The starting design is an 83-residue minibinder that meets its target, a VOC domain-containing protein, with a short strand and two helices.

Target sequence: MSNPACLISAVTYRDPKAALAWLEAAFGFELVFLIEGEDASVAHAEMSHGASRVMIGGEWSPAHASPASIGGKTTQTIHIYIEGDVDAHCQTAAAAGAEIVEPPATQFYGARTYRCRDLEGHLWTVSADVETVSVEEMEKRSGLKITVAKG

Starting design: SLTVAPPKTEEEKERMSIRFKAAFDDLLDRLEYARKQGDDKKAADIKRAGIGLLEKSLELGLMTEEEVDARMDALFAVYNANY

The binder's N-terminal strand runs alongside a target strand, with Ser1 and Thr3 making backbone hydrogen bonds to the target's Glu36 and Leu34. Its first helix lies across the target's sheet, from Phe33 and Glu46 past His44 to the loop carrying Trp60. Its second helix reaches the target's Ile35 and the acidic loop containing Glu38 and Asp39.

All structures and effects on binding described here come from a structure prediction model, not from laboratory tests. Each variant is compared with the baseline, the best design up to that point, and mutations always refer to the binder.

Following Asp45Glu, the binder is predicted to bind more weakly. Asp45, in the second helix, rests against the target's Gly37 and Glu38 and hydrogen-bonds to the backbone of Glu38, despite the negative charges nearby. Glutamate keeps the bond and the Gly37 contact but loses the packing against Glu38. The extra methylene probably makes for a poorer fit to the loop.

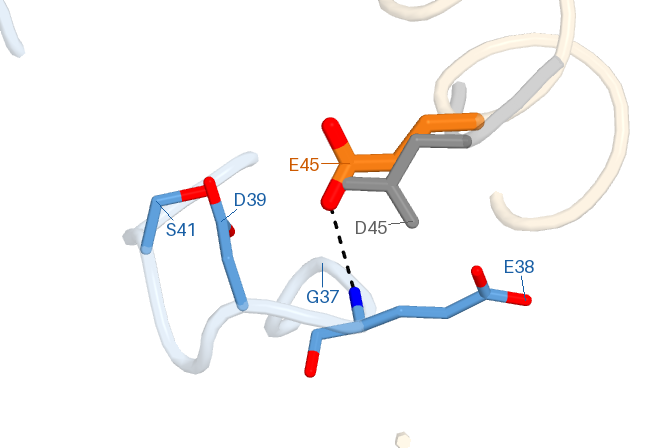
Asp45Glu beside the target's Gly37, Glu38 and Asp39, with the old side chain in gray, the new one in orange and target residues in blue. In every panel, a dashed line is a polar contact in that particular model; the text counts only contacts that most of the models share.

Our model estimates that Leu53Lys greatly diminishes binding. Leu53, also in the second helix, makes a hydrophobic contact with the target's Ile35. With lysine, the model cannot place the binder reliably, so the new contacts are unknown. A plausible cause is the cost of pulling a charged group out of water to face a hydrocarbon side chain.

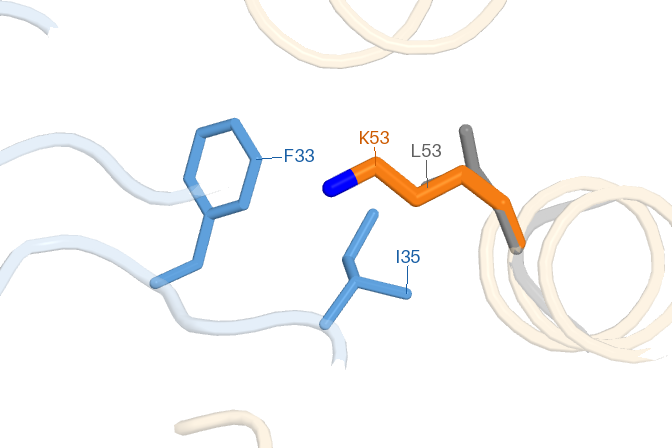
Leu53Lys laid onto the earlier design's pose, near the target's Phe33 and Ile35.

Our model suggests that Phe20Tyr severely hinders recognition of the target. Phe20, in the first helix, lies against the target's Phe33, and tyrosine keeps that contact. Elsewhere, the binder's Arg19 comes close to the like-charged Arg53 of the target. The added hydroxyl may be hard to accommodate in a nonpolar site, though the contacts alone do not account for so large a loss.

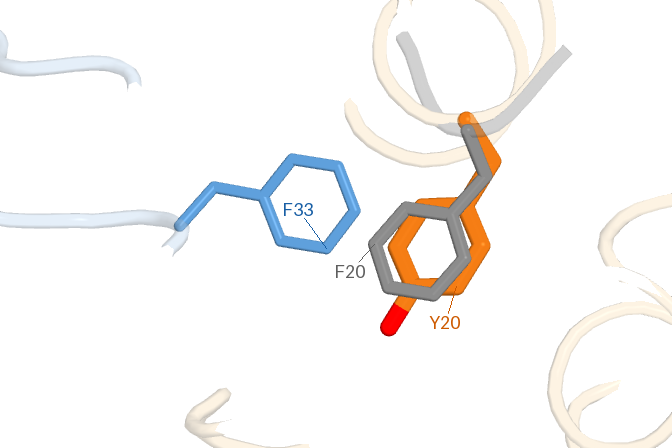
Phe20Tyr next to the target's Phe33.

The Phe20Glu mutation sharply compromises predicted affinity. It replaces the ring that meets the target's Phe33 with a carboxylate, and no trustworthy arrangement of the complex emerges. Together with the tyrosine result, this suggests that position 20 needs a wholly nonpolar side chain.

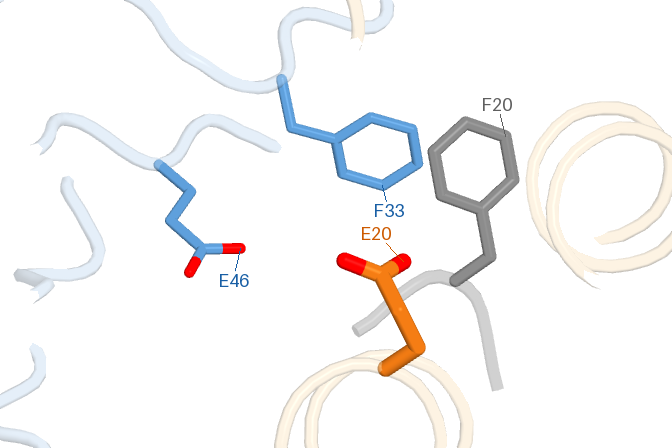
Phe20Glu with the target's Phe33 and Glu46.

For Tyr33Val, the prediction is reduced binding. The binder's Tyr33, far along the first helix, covers the target's Trp60, Ser61 and Pro62. Valine still reaches the first two but not the proline. Elsewhere, the target's Phe33 gains the binder's Leu53 as a neighbor and loses Arg19. Aromatic rings pair well with proline, and the shorter side chain probably covers too little of this loop.

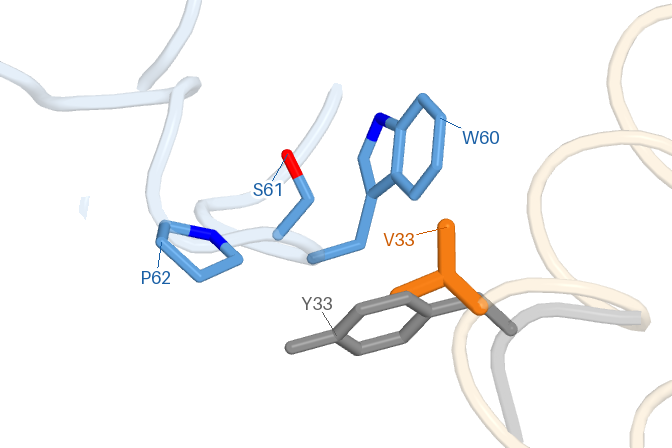
Tyr33Val at the target's Trp60, Ser61 and Pro62.

Swapped into the baseline, Arg19Gly boosts predicted binding. Arg19, in the first helix, contacts the target's Ile8 and Phe33 and forms a salt bridge with Glu46, whereas glycine only grazes Phe33 and Glu46. The binder's Arg15 now settles against the target's Ala51 and Arg53, while Leu2 eases away from Ile35. Removing the side chain may let the helix seat better, which would outweigh the lost salt bridge. Arg19Gly is carried forward.

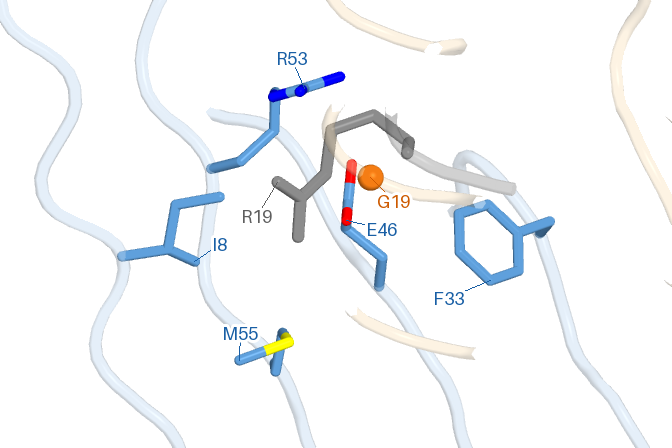
Arg19Gly among the target's Ile8, Phe33, Glu46, Arg53 and Met55.

Following Ala5Val, the binder is expected to bind more strongly. Ala5, in the binder's strand, hardly meets the target's Val32, but Val5 forms a backbone hydrogen bond with it. The binder's Leu2 and Val4 lose their contacts with the target's Phe33. Beta-branched residues favor an extended backbone, so valine probably helps by lengthening the strand pairing. Ala5Val joins Arg19Gly in the baseline.

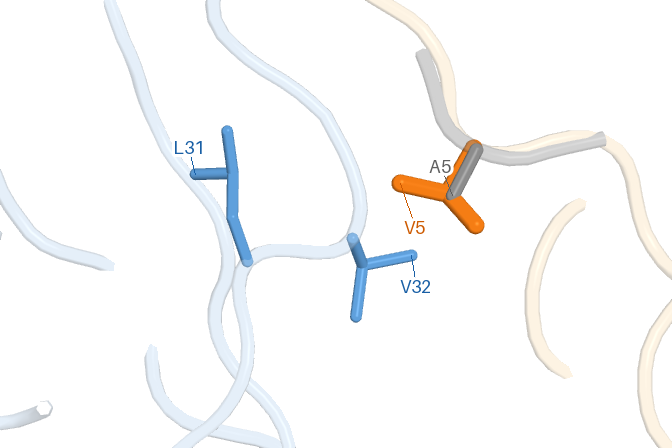
Ala5Val alongside the target's Leu31 and Val32.

Our model estimates that Asp45Asn diminishes binding. Removing a negative charge beside the target's Glu38 and Asp39 might seem helpful, but asparagine loses the hydrogen bond to the Glu38 backbone and the contact with Gly37, and only brushes Glu38. Aspartate's fit to the loop appears to be worth more than relief from repulsion.

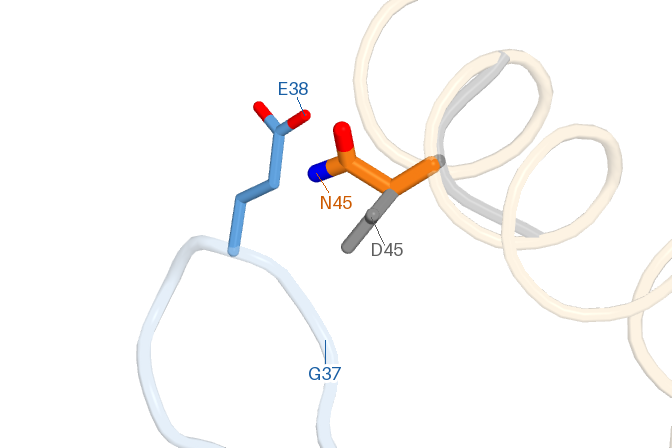
Asp45Asn beside the target's Gly37 and Glu38.

Our model suggests that Gly19Ser strongly hinders recognition. Serine adds a hydrogen bond to the target's Glu46, which glycine scarcely reaches. The binder's Ile18 shifts from the target's Cys6 to Pro4, and Val4 regains Phe33. These changes do not readily explain the large loss. Since both arginine and serine engage Glu46 yet trail glycine, room may matter more here than a polar bond.

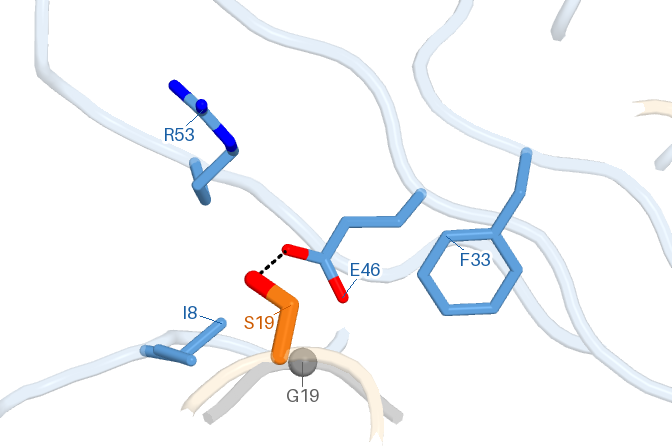
Gly19Ser with the target's Ile8, Phe33, Glu46 and Arg53.

The Ala23Lys mutation is predicted to compromise affinity severely. Ala23, one helical turn beyond Gly19, fits against the target's Phe33 and His44. With lysine, the model finds no convincing way to dock the binder. A long, charged side chain probably has no room where a methyl group already meets the sheet.

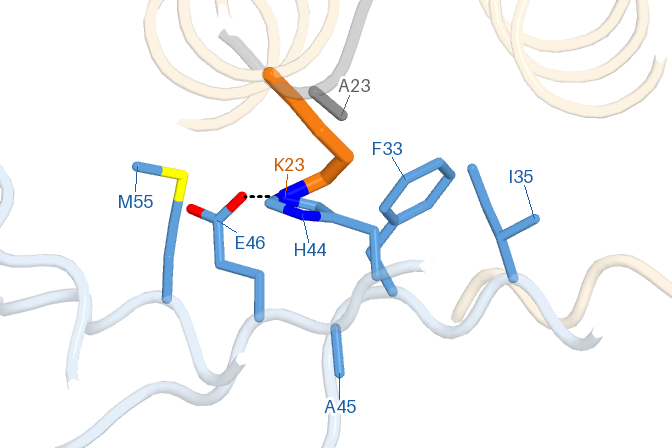
Ala23Lys among the target's Phe33, Ile35, His44, Glu46 and Met55.

The prediction for Ser57Gly is essentially unchanged binding. Neither serine nor glycine at this position in the second helix makes a consistent contact with the target, which fits the lack of effect. The baseline keeps serine.

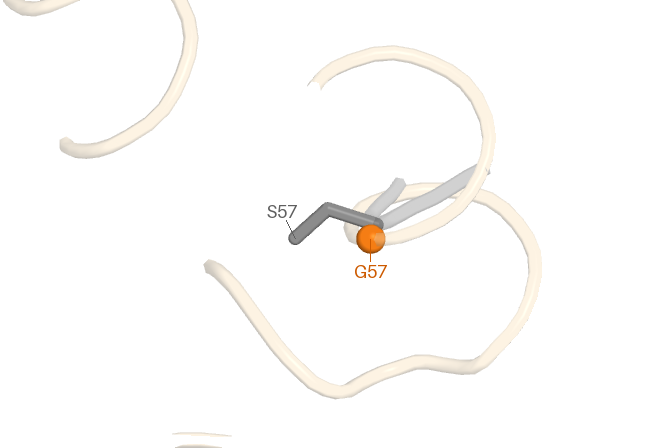
Ser57Gly, with no target residue close enough to be drawn.

Introduced into the baseline, Leu2Ala greatly impairs modelled binding. At this strand position, both leucine and alanine only skim the target's Leu34 and Ile35. Farther away, the binder's Asp26 loses its hydrogen bond and packing with the target's His44, although Val4, Leu27 and Arg30 gain contacts. Leu2 may help hold the binder's strand and helices in position, a role its direct contacts would not reveal.

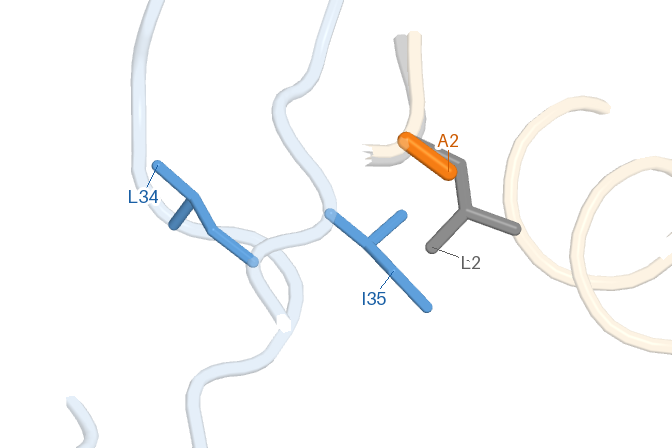
Leu2Ala near the target's Leu34 and Ile35.

Following Ser1Ala, the binder is predicted to bind about as strongly as before. Alanine gives up serine's additional hydrogen bond to the target's Glu36 but preserves the bond between the two backbones. The hydroxyl therefore seems dispensable, perhaps because water competes for it at the end of the chain. Ser1 stays.

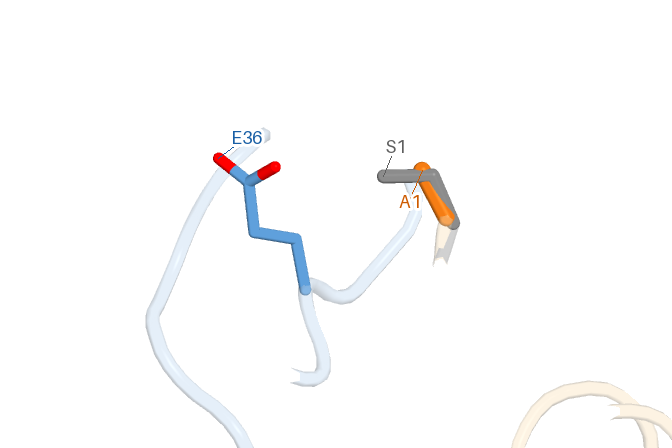
Ser1Ala beside the target's Glu36.

Our model estimates that Val5Pro greatly diminishes binding. Proline touches the target's Val32 but, having no amide hydrogen, loses the backbone bond that valine makes. The binder's Asp29 and Asp45 also lose packing against the target's Trp60 and Glu38, respectively, while Leu27 gains Ala43. As with Ala5Val, the outcome appears to follow the strand pairing.

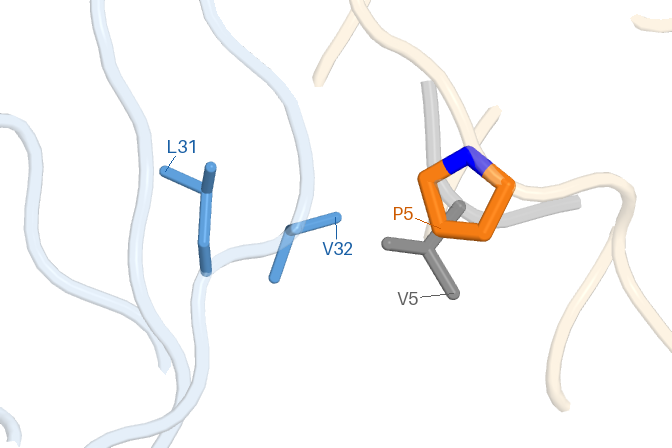
Val5Pro alongside the target's Leu31 and Val32.

Our model suggests that Arg30Phe has little effect on recognition. Arg30, in the first helix, contacts the target's Ala43 and Trp60 and hydrogen-bonds to the Ala43 backbone. Phenylalanine keeps only Trp60, while the binder's Glu14 and Ala22 pick up the target's Pro4 and Met55. Gains and losses may roughly cancel, and the mutation is not retained.

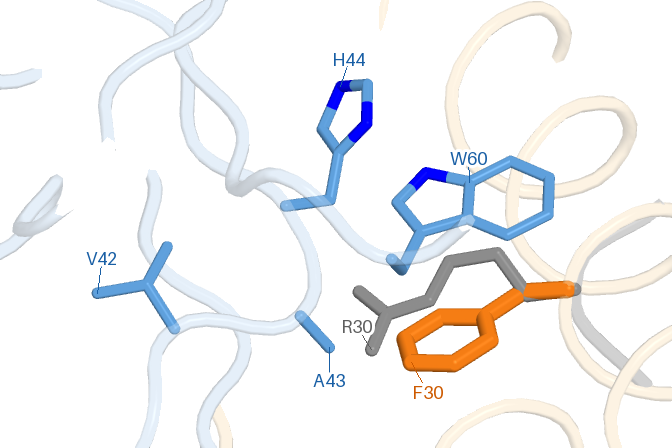
Arg30Phe with the target's Val42, Ala43, His44 and Trp60.

The Asp45Pro mutation compromises predicted affinity. Proline loses the hydrogen bond and the Gly37 contact, keeping only a faint touch on the target's Glu38, and it may also strain the helix. Elsewhere, the binder's Ile18 trades the target's Cys6 for Pro4, and Ala22 gains Met55. Like glutamate and asparagine, proline fails to reproduce aspartate's combination of close fit and hydrogen bonding.

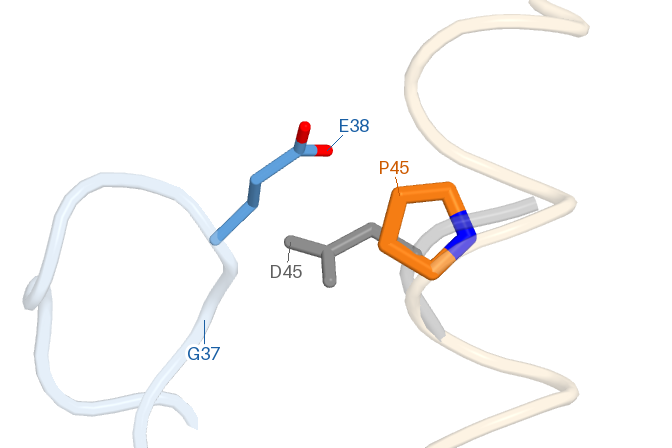
Asp45Pro beside the target's Gly37 and Glu38.

For Arg30Gln, the prediction is enhanced binding. Glutamine retains the hydrogen bond to the backbone of the target's Ala43 and the contact with Trp60, though it no longer presses against Ala43. The binder's Leu27 also gains the target's Ile35. Unlike phenylalanine, glutamine can donate the bond, and its smaller size relative to arginine may let the neighboring hydrophobic surfaces meet. Arg30Gln enters the baseline.

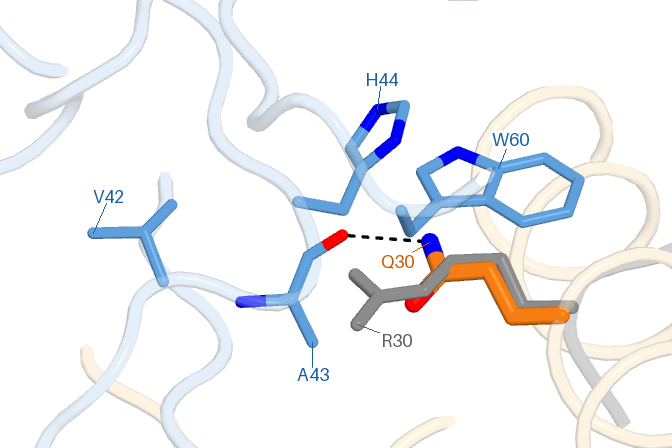
Arg30Gln with the target's Val42, Ala43, His44 and Trp60.

Placed in this baseline, Ala22Gly does not appreciably alter predicted binding. Both residues make only marginal contact from the first helix to the target's His44 and Met55. The binder's Ile18 loses the target's Cys6, at no evident cost. The methyl group seems to contribute little, and the baseline keeps alanine.

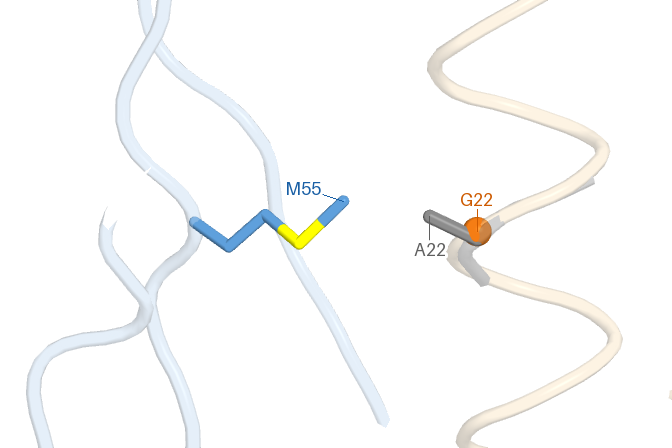
Ala22Gly near the target's Met55.

Following Asp29Leu, the binder is expected to bind about as well as before. Aspartate and leucine both lean from the first helix onto the target's Trp60. A more hydrophobic partner for the indole brings no clear benefit, possibly because this position remains partly exposed to water. Asp29 is kept.

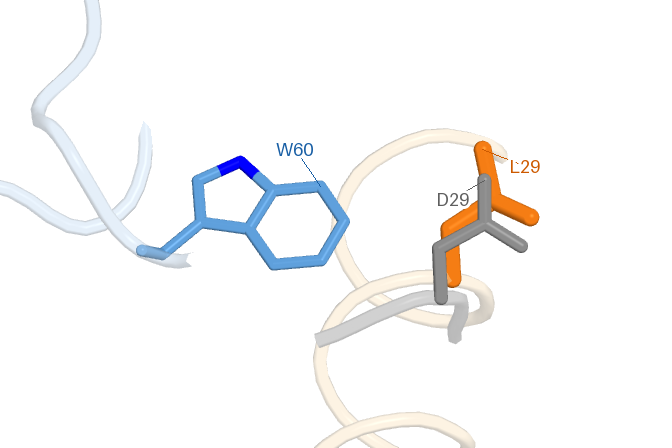
Asp29Leu against the target's Trp60.

The best design overall is Ala5Val/Arg19Gly/Arg30Gln. It is predicted to bind far better than the starting design, and the model is confident in its interface.

Final design: SLTVVPPKTEEEKERMSIGFKAAFDDLLDQLEYARKQGDDKKAADIKRAGIGLLEKSLELGLMTEEEVDARMDALFAVYNANY

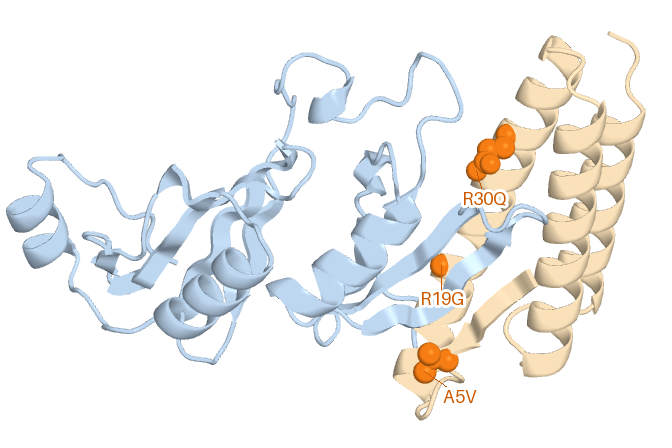
The whole final complex, with the target in pale blue, the binder in pale orange and the side chains that differ from the start as orange spheres.

Against this target, the predictions favor a binder that pairs a strand with the backbone of the target's Val32, Leu34 and Glu36, through binder positions 5, 3 and 1. Position 5 does best with strand-forming valine and should not be proline. Leucine is preferred to alanine at position 2, even though it makes little direct contact.

Over the target's Phe33 and Ile35, the predictions favor nonpolar side chains: phenylalanine at binder position 20, alanine at 23 and leucine at 53. Charges at these positions are to be avoided, as is even an added hydroxyl at 20. At position 19, glycine is preferred to the residues tried that bond with the target's Glu46.

Around this center, the favored residues match the target's local shape and backbone. Glutamine at binder position 30 bonds to the target's Ala43, a large ring at 33 spans the loop from Trp60 to Pro62, and aspartate at 45 fits the Glu38 loop despite its charge. The binder's Asp26 and Arg48 also engage the target's His44 and Glu38, though neither was varied. Positions 1, 22, 29 and 57 each tolerate the one substitution tried, making them the likeliest places to alter the binder without weakening predicted binding.